The target is a DUF2218 domain-containing protein from Rhodobacterales: MPIATARFATPNAGRLLDQLAKHFAHKITVEQAGDVTRFALPPGPAEGRADADGLTLKARGETPEALARGQRILEDHLLRFAFREKPAPLDWTRQPG

The starting binder is an antibody Fv: VH: EVQLVESGGGLVQPGGSLRLSCAASGFTLSKYAMHWVRQAPGKGLEWVASIIPSGGTTSYADSVKGRFTISADTSKNTAYLQMNSLRAEDTAVYYCARFNFFGFDYWGQGTLVTVSS VL: DIQMTQSPSSLSASVGDRVTITCRASQSVDDDLAWYQQKPGKAPKLLIYSASRLQSGVPSRFSGSRSGTDFTLTISSLQPEDFATYYCQQDDDLPFTFGQGTKVEIK

The site centers on a helix carrying target H23, F24, A25, H26 and K27, which runs into a loop at I28 and T29. Nearby lie loop residues L41 and P42 and helical residues I73, H77 and R80. Binder residues always carry a VH or VL label here, and unlabeled residues belong to the target. Numbering is sequential along each chain.

All structures and binding outcomes here are computed, not measured. Each variant is built on the best design so far, the incumbent, and compared with it.

## Variant 1: VL 49 and 96

The substitutions are Y to R at VL position 49 and F to L at VL position 96. The framework tyrosine grazes R72, while the phenylalanine, in CDR-L3, rests against H26.

Predicted binding is reduced, so the starting design stays. VL R49 finds no steady partner, VL L96 hardly reaches H26, and CDR-H3 loses contacts with I73 and H77. Thinner packing may be responsible, though neither substitution is isolated.

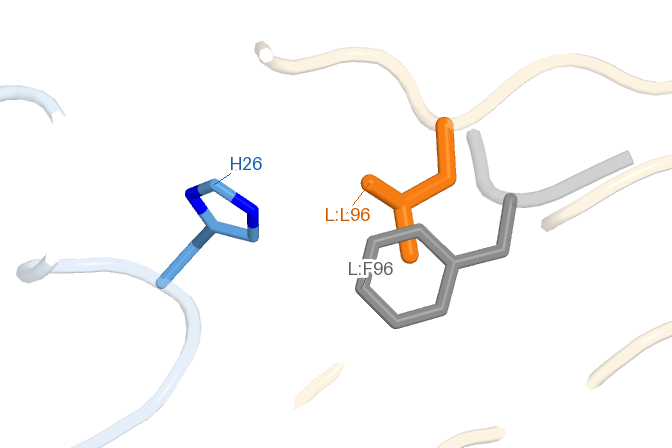
F to L at VL position 96 beside H26, with the old side chain gray, the new one orange and target residues blue. Only one of the repeated predictions is pictured each time, with dashes for its possible hydrogen bonds; the discussion ignores those that don't recur across predictions.

## Variant 2: VL 30

In CDR-L1, the change is D to H at VL position 30. The aspartate lies against R80 and forms a salt bridge with it.

Predicted binding is improved, and this becomes the incumbent. VL H30 still packs against R80, without the salt bridge. A flat ring may suit the arginine's flat guanidinium group better than another acid does, since VL D32 already supplies a countercharge.

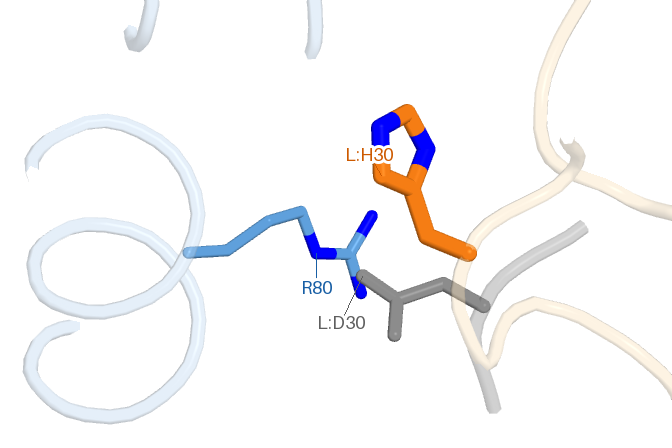
D to H at VL position 30, next to R80.

## Variant 3: VH 32, 54 and 102, VL 96

This variant combines Y to D at VH position 32, S to T at VH position 54, F to V at VH position 102 and F to S at VL position 96. The old residues touch P42, T29, I73 and H26, respectively, with the serine also making a hydrogen bond.

Predicted binding is sharply reduced, and the set is dropped. VH T54 only brushes T29, and the other replacements make no lasting contact. Stripping three aromatic rings from the interface is a likely cause.

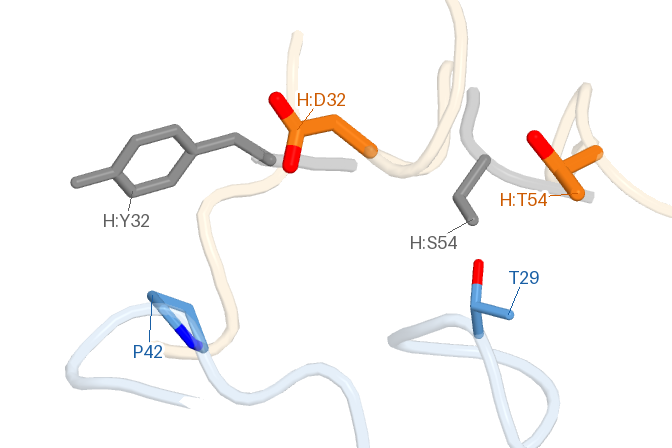
S to T at VH position 54 and Y to D at VH position 32, with T29 and P42.

## Variant 4: VH 99

Next comes F to L at VH position 99, where CDR-H3 leans on K27.

With predicted binding essentially unchanged, the incumbent stays. Leucine still meets K27, suggesting that the lysine's hydrocarbon stem does not need an aromatic neighbor here. K27 loses its salt bridge to VL D32 but gains a hydrogen bond to the VH F101 backbone and packing from VL D91 and VL F96, perhaps an even trade.

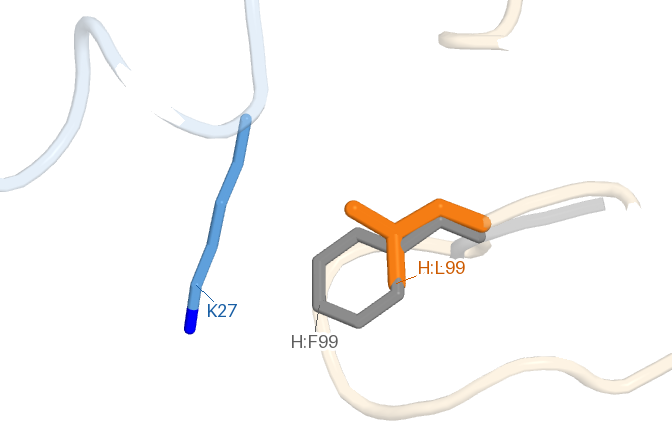
F to L at VH position 99, beside K27.

## Variant 5: VL 30

The substitution is H to Y at VL position 30, replacing the ring that lies against R80.

Predicted binding is about unchanged, and histidine is retained. Tyrosine covers R80 too, which fits the idea that a flat aromatic face matters more than the particular ring.

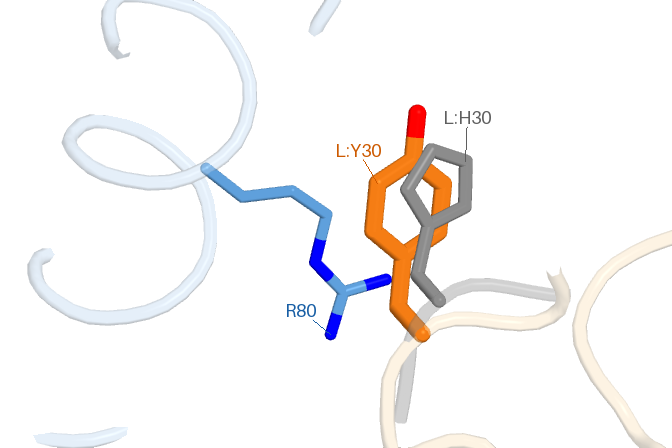
H to Y at VL position 30, with R80.

## Variant 6: VL 32

Here CDR-L1 changes from D to M at VL position 32. The aspartate hydrogen-bonds to H23 and forms salt bridges with K27 and R80.

The result is greatly reduced predicted binding, and the variant is discarded. The binder cannot be placed with confidence, so its new contacts are unknown. Plausibly, a greasy side chain is a poor fit between two positive charges.

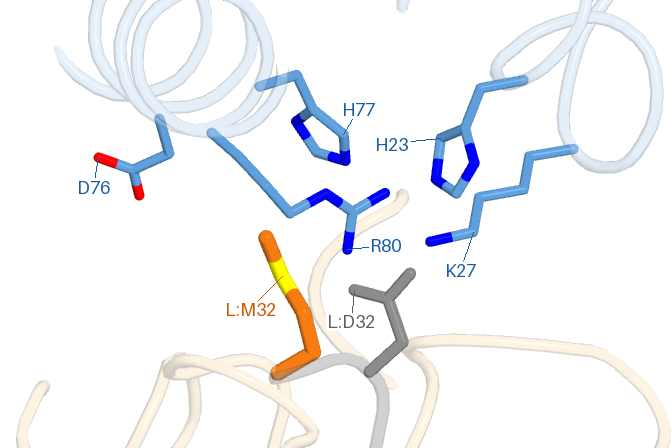
D to M at VL position 32, among H23, K27, D76, H77 and R80.

## Variant 7: VL 32

The same partner of H23, K27 and R80 changes again, from D to N at VL position 32.

Predicted binding is again sharply reduced, so aspartate stays. VL N32 only skims H23, K27, H77 and R80. Asparagine is nearly the same size and shape as aspartate but neutral, which points to negative charge as the property that counts.

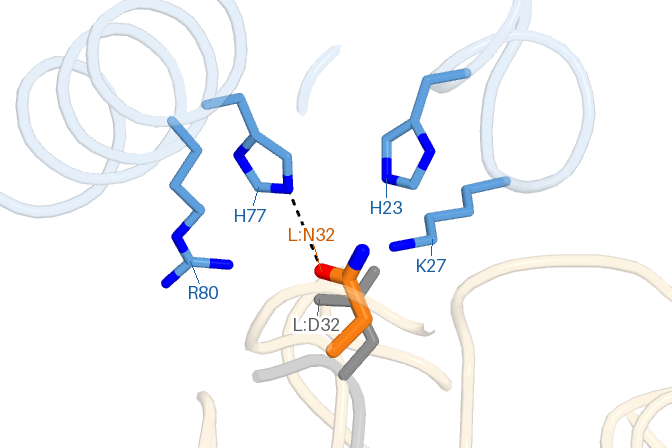
D to N at VL position 32, with H23, K27, H77 and R80.

## Variant 8: VL 32 and 53

D to A at VL position 32 is paired with R to K at VL position 53. The aspartate engages H23, K27 and R80, while the CDR-L2 arginine sits near the like-charged R72.

The pair leaves predicted binding greatly reduced and is set aside. VL K53 gains a salt bridge to D76, but VL A32 has no stable contact. Losing the aspartate probably outweighs anything the lysine offers.

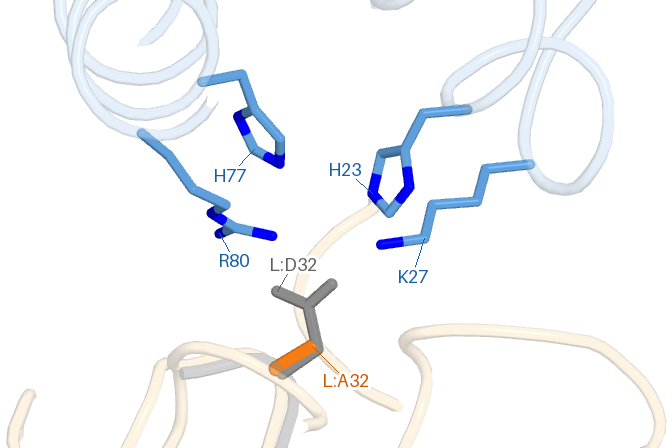
D to A at VL position 32, with H23, K27, H77 and R80.

## Variant 9: VL 92

D to K at VL position 92 reverses a charge in CDR-L3. The aspartate has a salt bridge to R80 and a backbone hydrogen bond to H26.

Predicted binding is roughly unchanged, and the incumbent holds. The backbone bond survives, while this salt bridge and the one from VL D32 to K27 disappear. Evidently not all salt bridges weigh equally, and R80 may be adequately served by VL D32.

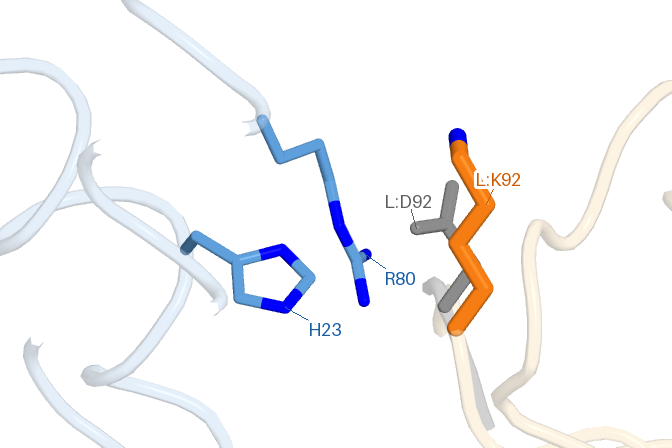
D to K at VL position 92, near H23 and R80.

## Variant 10: VL 30, 91, 92 and 94

All the substitutions are in VL: H to Y at position 30, D to Q at 91, D to T at 92 and L to N at 94. The histidine touches R80, the aspartates pair with K27 and R80, respectively, and the leucine rests on H26.

Together they leave predicted binding about unchanged, and none is kept. VL Y30 lies against R80 and VL Q91 preserves a backbone hydrogen bond to K27, while VL T92 and VL N94 make only glancing contacts. These CDR-L3 side chains appear fairly replaceable.

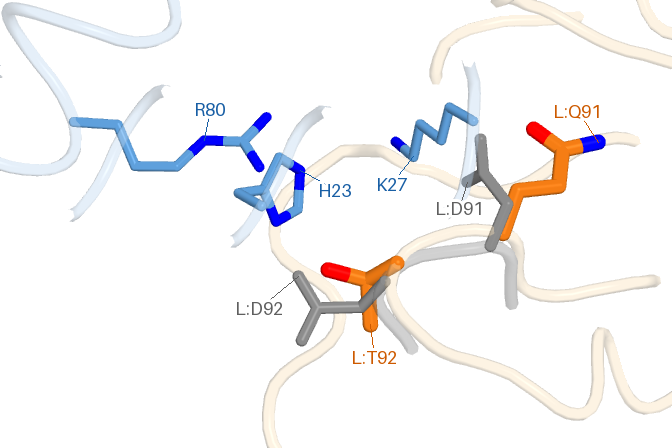
D to T at VL position 92 and D to Q at VL position 91, with H23, K27 and R80.

## Variant 11: VH 32, 55 and 99, VL 91

VH takes Y to N at position 32, G to S at 55 and F to Y at 99, alongside D to Y at VL position 91. Beforehand, VH Y32 touches P42, VH G55 grazes T29, and both VH F99 and VL D91 engage K27.

Predicted binding is strongly reduced, leaving the incumbent in place. VH N32 scarcely reaches P42, and VH S55 packs against T29. Both new tyrosines contact K27, but the salt bridge from VL position 91 is gone. They may crowd the lysine, although the contacts do not single out a cause.

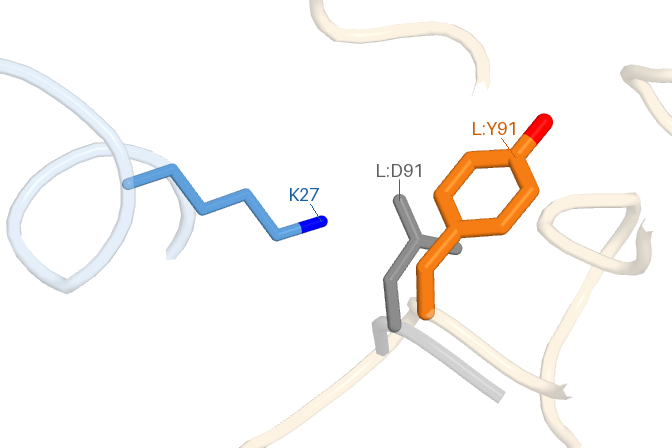
D to Y at VL position 91, beside K27.

## Variant 12: VH 54 and VL 96

S to N at VH position 54 comes with F to W at VL position 96. The CDR-H2 serine hydrogen-bonds to T29, and the phenylalanine sits against H26.

This time predicted binding is improved, and both substitutions enter the incumbent. VL W96 packs against K27. VH N54 has little contact with T29, but the VH P53 backbone now bonds to it, and VH F101 reaches L41. The larger ring may fill the interface better, though either substitution could be responsible.

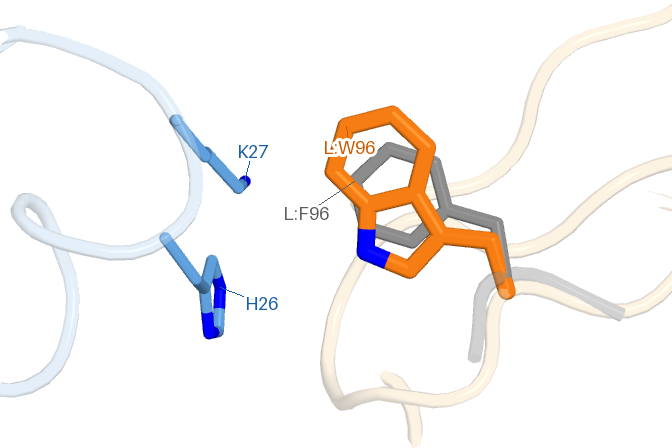
F to W at VL position 96, with H26 and K27.

## Variant 13: VH 52 and 100

The changes are I to P at VH position 52 and N to T at VH position 100. The CDR-H2 isoleucine spans K27, I28 and T29, while the asparagine just brushes P42.

Predicted binding is heavily reduced, and neither is kept. VH P52 merely grazes A25, and VH T100 has no steady partner. Some packing appears elsewhere, but the VH P53 bond to T29 and the VL D91 salt bridge are lost. Consecutive prolines may reshape CDR-H2 unfavorably.

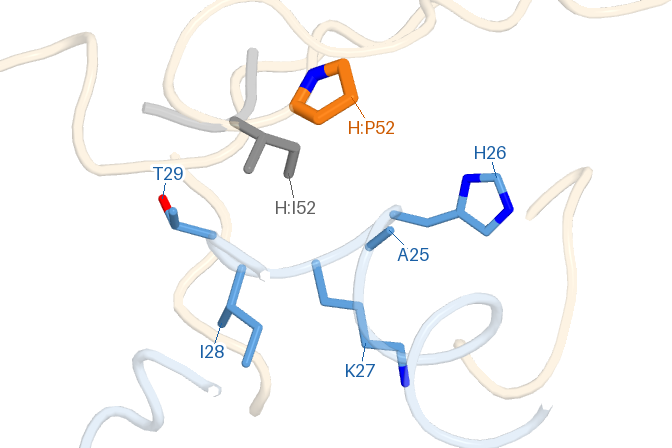
I to P at VH position 52, along A25, H26, K27, I28 and T29.

## Variant 14: VH 100

N to P at VH position 100 alters a CDR-H3 residue that lightly touches P42.

Predicted binding comes out essentially unchanged, so the incumbent remains. Proline touches P42 just as lightly, and VL D91 loses its salt bridge to K27. The loop seems able to accommodate a more rigid backbone here.

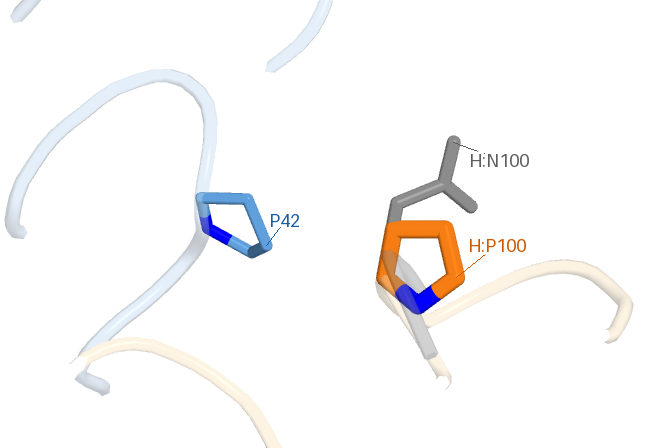
N to P at VH position 100, near P42.

## Variant 15: VH 32 and 101

This variant has Y to F at VH position 32 and F to L at VH position 101. The tyrosine rests on P42, and the phenylalanine nestles among F24, K27, I28, L41, P42, I73 and H77.

Predicted binding is reduced, and the pair is dropped. VH L101 stays in the pocket but no longer reaches L41 or H77, while VH F32 loses hold of P42. An underfilled hydrophobic pocket is a reasonable explanation, though the two effects are not separated.

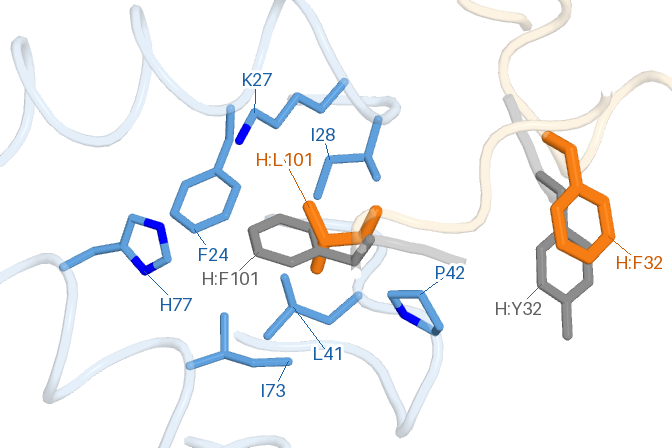
F to L at VH position 101 and Y to F at VH position 32, with F24, K27, I28, L41, P42, I73 and H77.

## Variant 16: VH 52, VL 30, 32 and 91

I to N at VH position 52 joins three VL substitutions: H to E at position 30, D to Y at 32 and D to Y at 91. The isoleucine lies along K27 to T29, the histidine meets R80, and both aspartates pair with K27, VL D32 also with R80.

Predicted binding is greatly reduced, and the incumbent stands. No reliable arrangement of the complex emerges. Losing VL D32 could be enough, judging by its single substitutions, but the other changes may contribute.

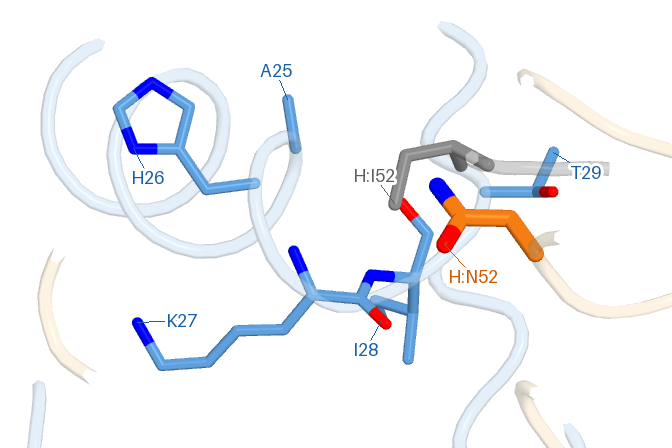
I to N at VH position 52, with A25, H26, K27, I28 and T29.

## Variant 17: VH 32, 99, 100 and 103

VH receives Y to I at position 32, F to L at 99, N to P at 100 and G to A at 103. The tyrosine packs against P42 and the phenylalanine against K27. The asparagine grazes P42, and the glycine has no regular contact.

The combination gives improved predicted binding and becomes the incumbent. VH L99 holds K27, VH P100 skims K27, I28 and P42, and neither VH I32 nor VH A103 steadily touches the target. As in variant 4, K27 trades its VL D32 salt bridge for a VH F101 backbone bond, and VL W96 now also meets H26.

The leucine and proline were each neutral alone on earlier incumbents. The gain may therefore come from the other two substitutions or from a joint effect on loop shape, which the contacts cannot distinguish.

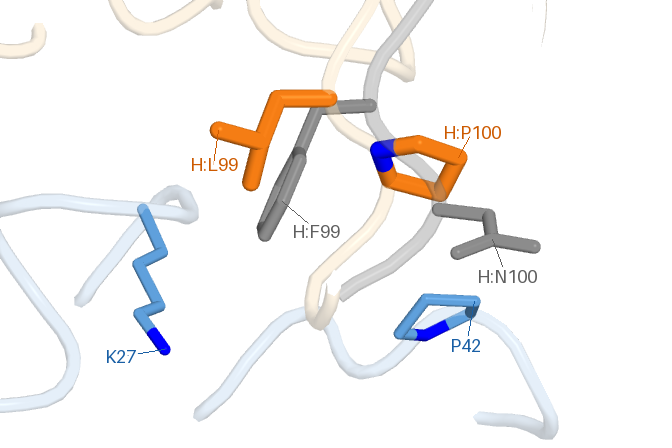
N to P at VH position 100 and F to L at VH position 99, with K27 and P42.

## Variant 18: VL 30

H to Q at VL position 30 replaces the histidine resting against R80.

Predicted binding is sharply reduced, so histidine stays. Glutamine still packs against R80, and the contacts alone do not explain the drop. With histidine and tyrosine comparable, and aspartate and glutamine behind them, a preference for a ring is the simplest inference.

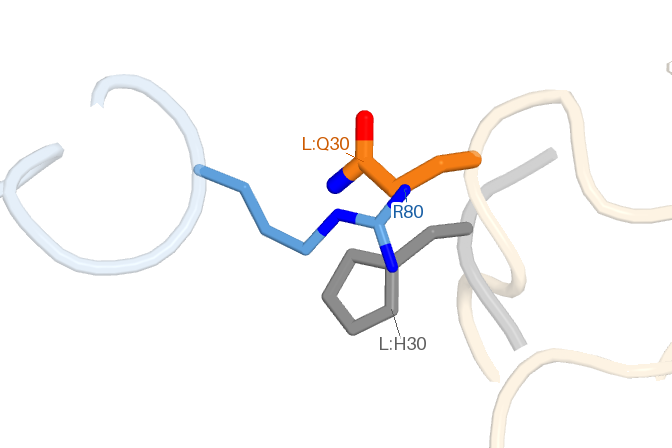
H to Q at VL position 30, beside R80.

## What the target wants

The best design is variant 17, whose predicted binding is greatly improved over the start: VH: EVQLVESGGGLVQPGGSLRLSCAASGFTLSKIAMHWVRQAPGKGLEWVASIIPNGGTTSYADSVKGRFTISADTSKNTAYLQMNSLRAEDTAVYYCARLPFFAFDYWGQGTLVTVSS VL: DIQMTQSPSSLSASVGDRVTITCRASQSVHDDLAWYQQKPGKAPKLLIYSASRLQSGVPSRFSGSRSGTDFTLTISSLQPEDFATYYCQQDDDLPWTFGQGTKVEIK

It carries VL H30 and VL W96, together with I32, N54, L99, P100 and A103 in VH, and its interface is modelled with confidence.

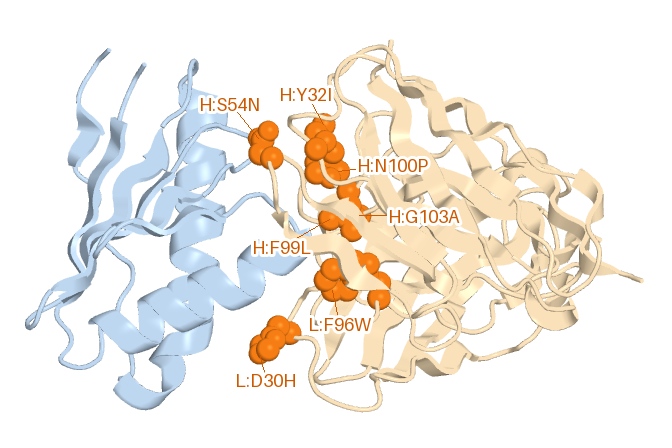
The whole final complex, with the target pale blue, the binder pale orange and side chains that differ from the start as orange spheres.

Around R80, the predictions favor a negative charge at VL position 32 and an aromatic ring, histidine or tyrosine, at VL position 30. These are the firmest lessons, because single substitutions support them. The VL D32 salt bridge to R80 persists in the final design, whereas its bridge to K27 appears dispensable.

More tentatively, they favor phenylalanine at VH position 101 to fill the hydrophobic pocket, VH F102 against I73, VH I52 along H26 to I28, and a large aromatic at VL position 96 over H26 and K27. Either leucine or phenylalanine serves at VH position 99, and VL positions 91, 92 and 94 tolerate some polar replacements.

The predictions argue against neutralizing VL D32 or placing glutamine at VL position 30. Combined substitutions also caution against proline at VH position 52, tyrosine at VL position 91, and shrinking the rings at VH positions 101 and 102 or VL position 96.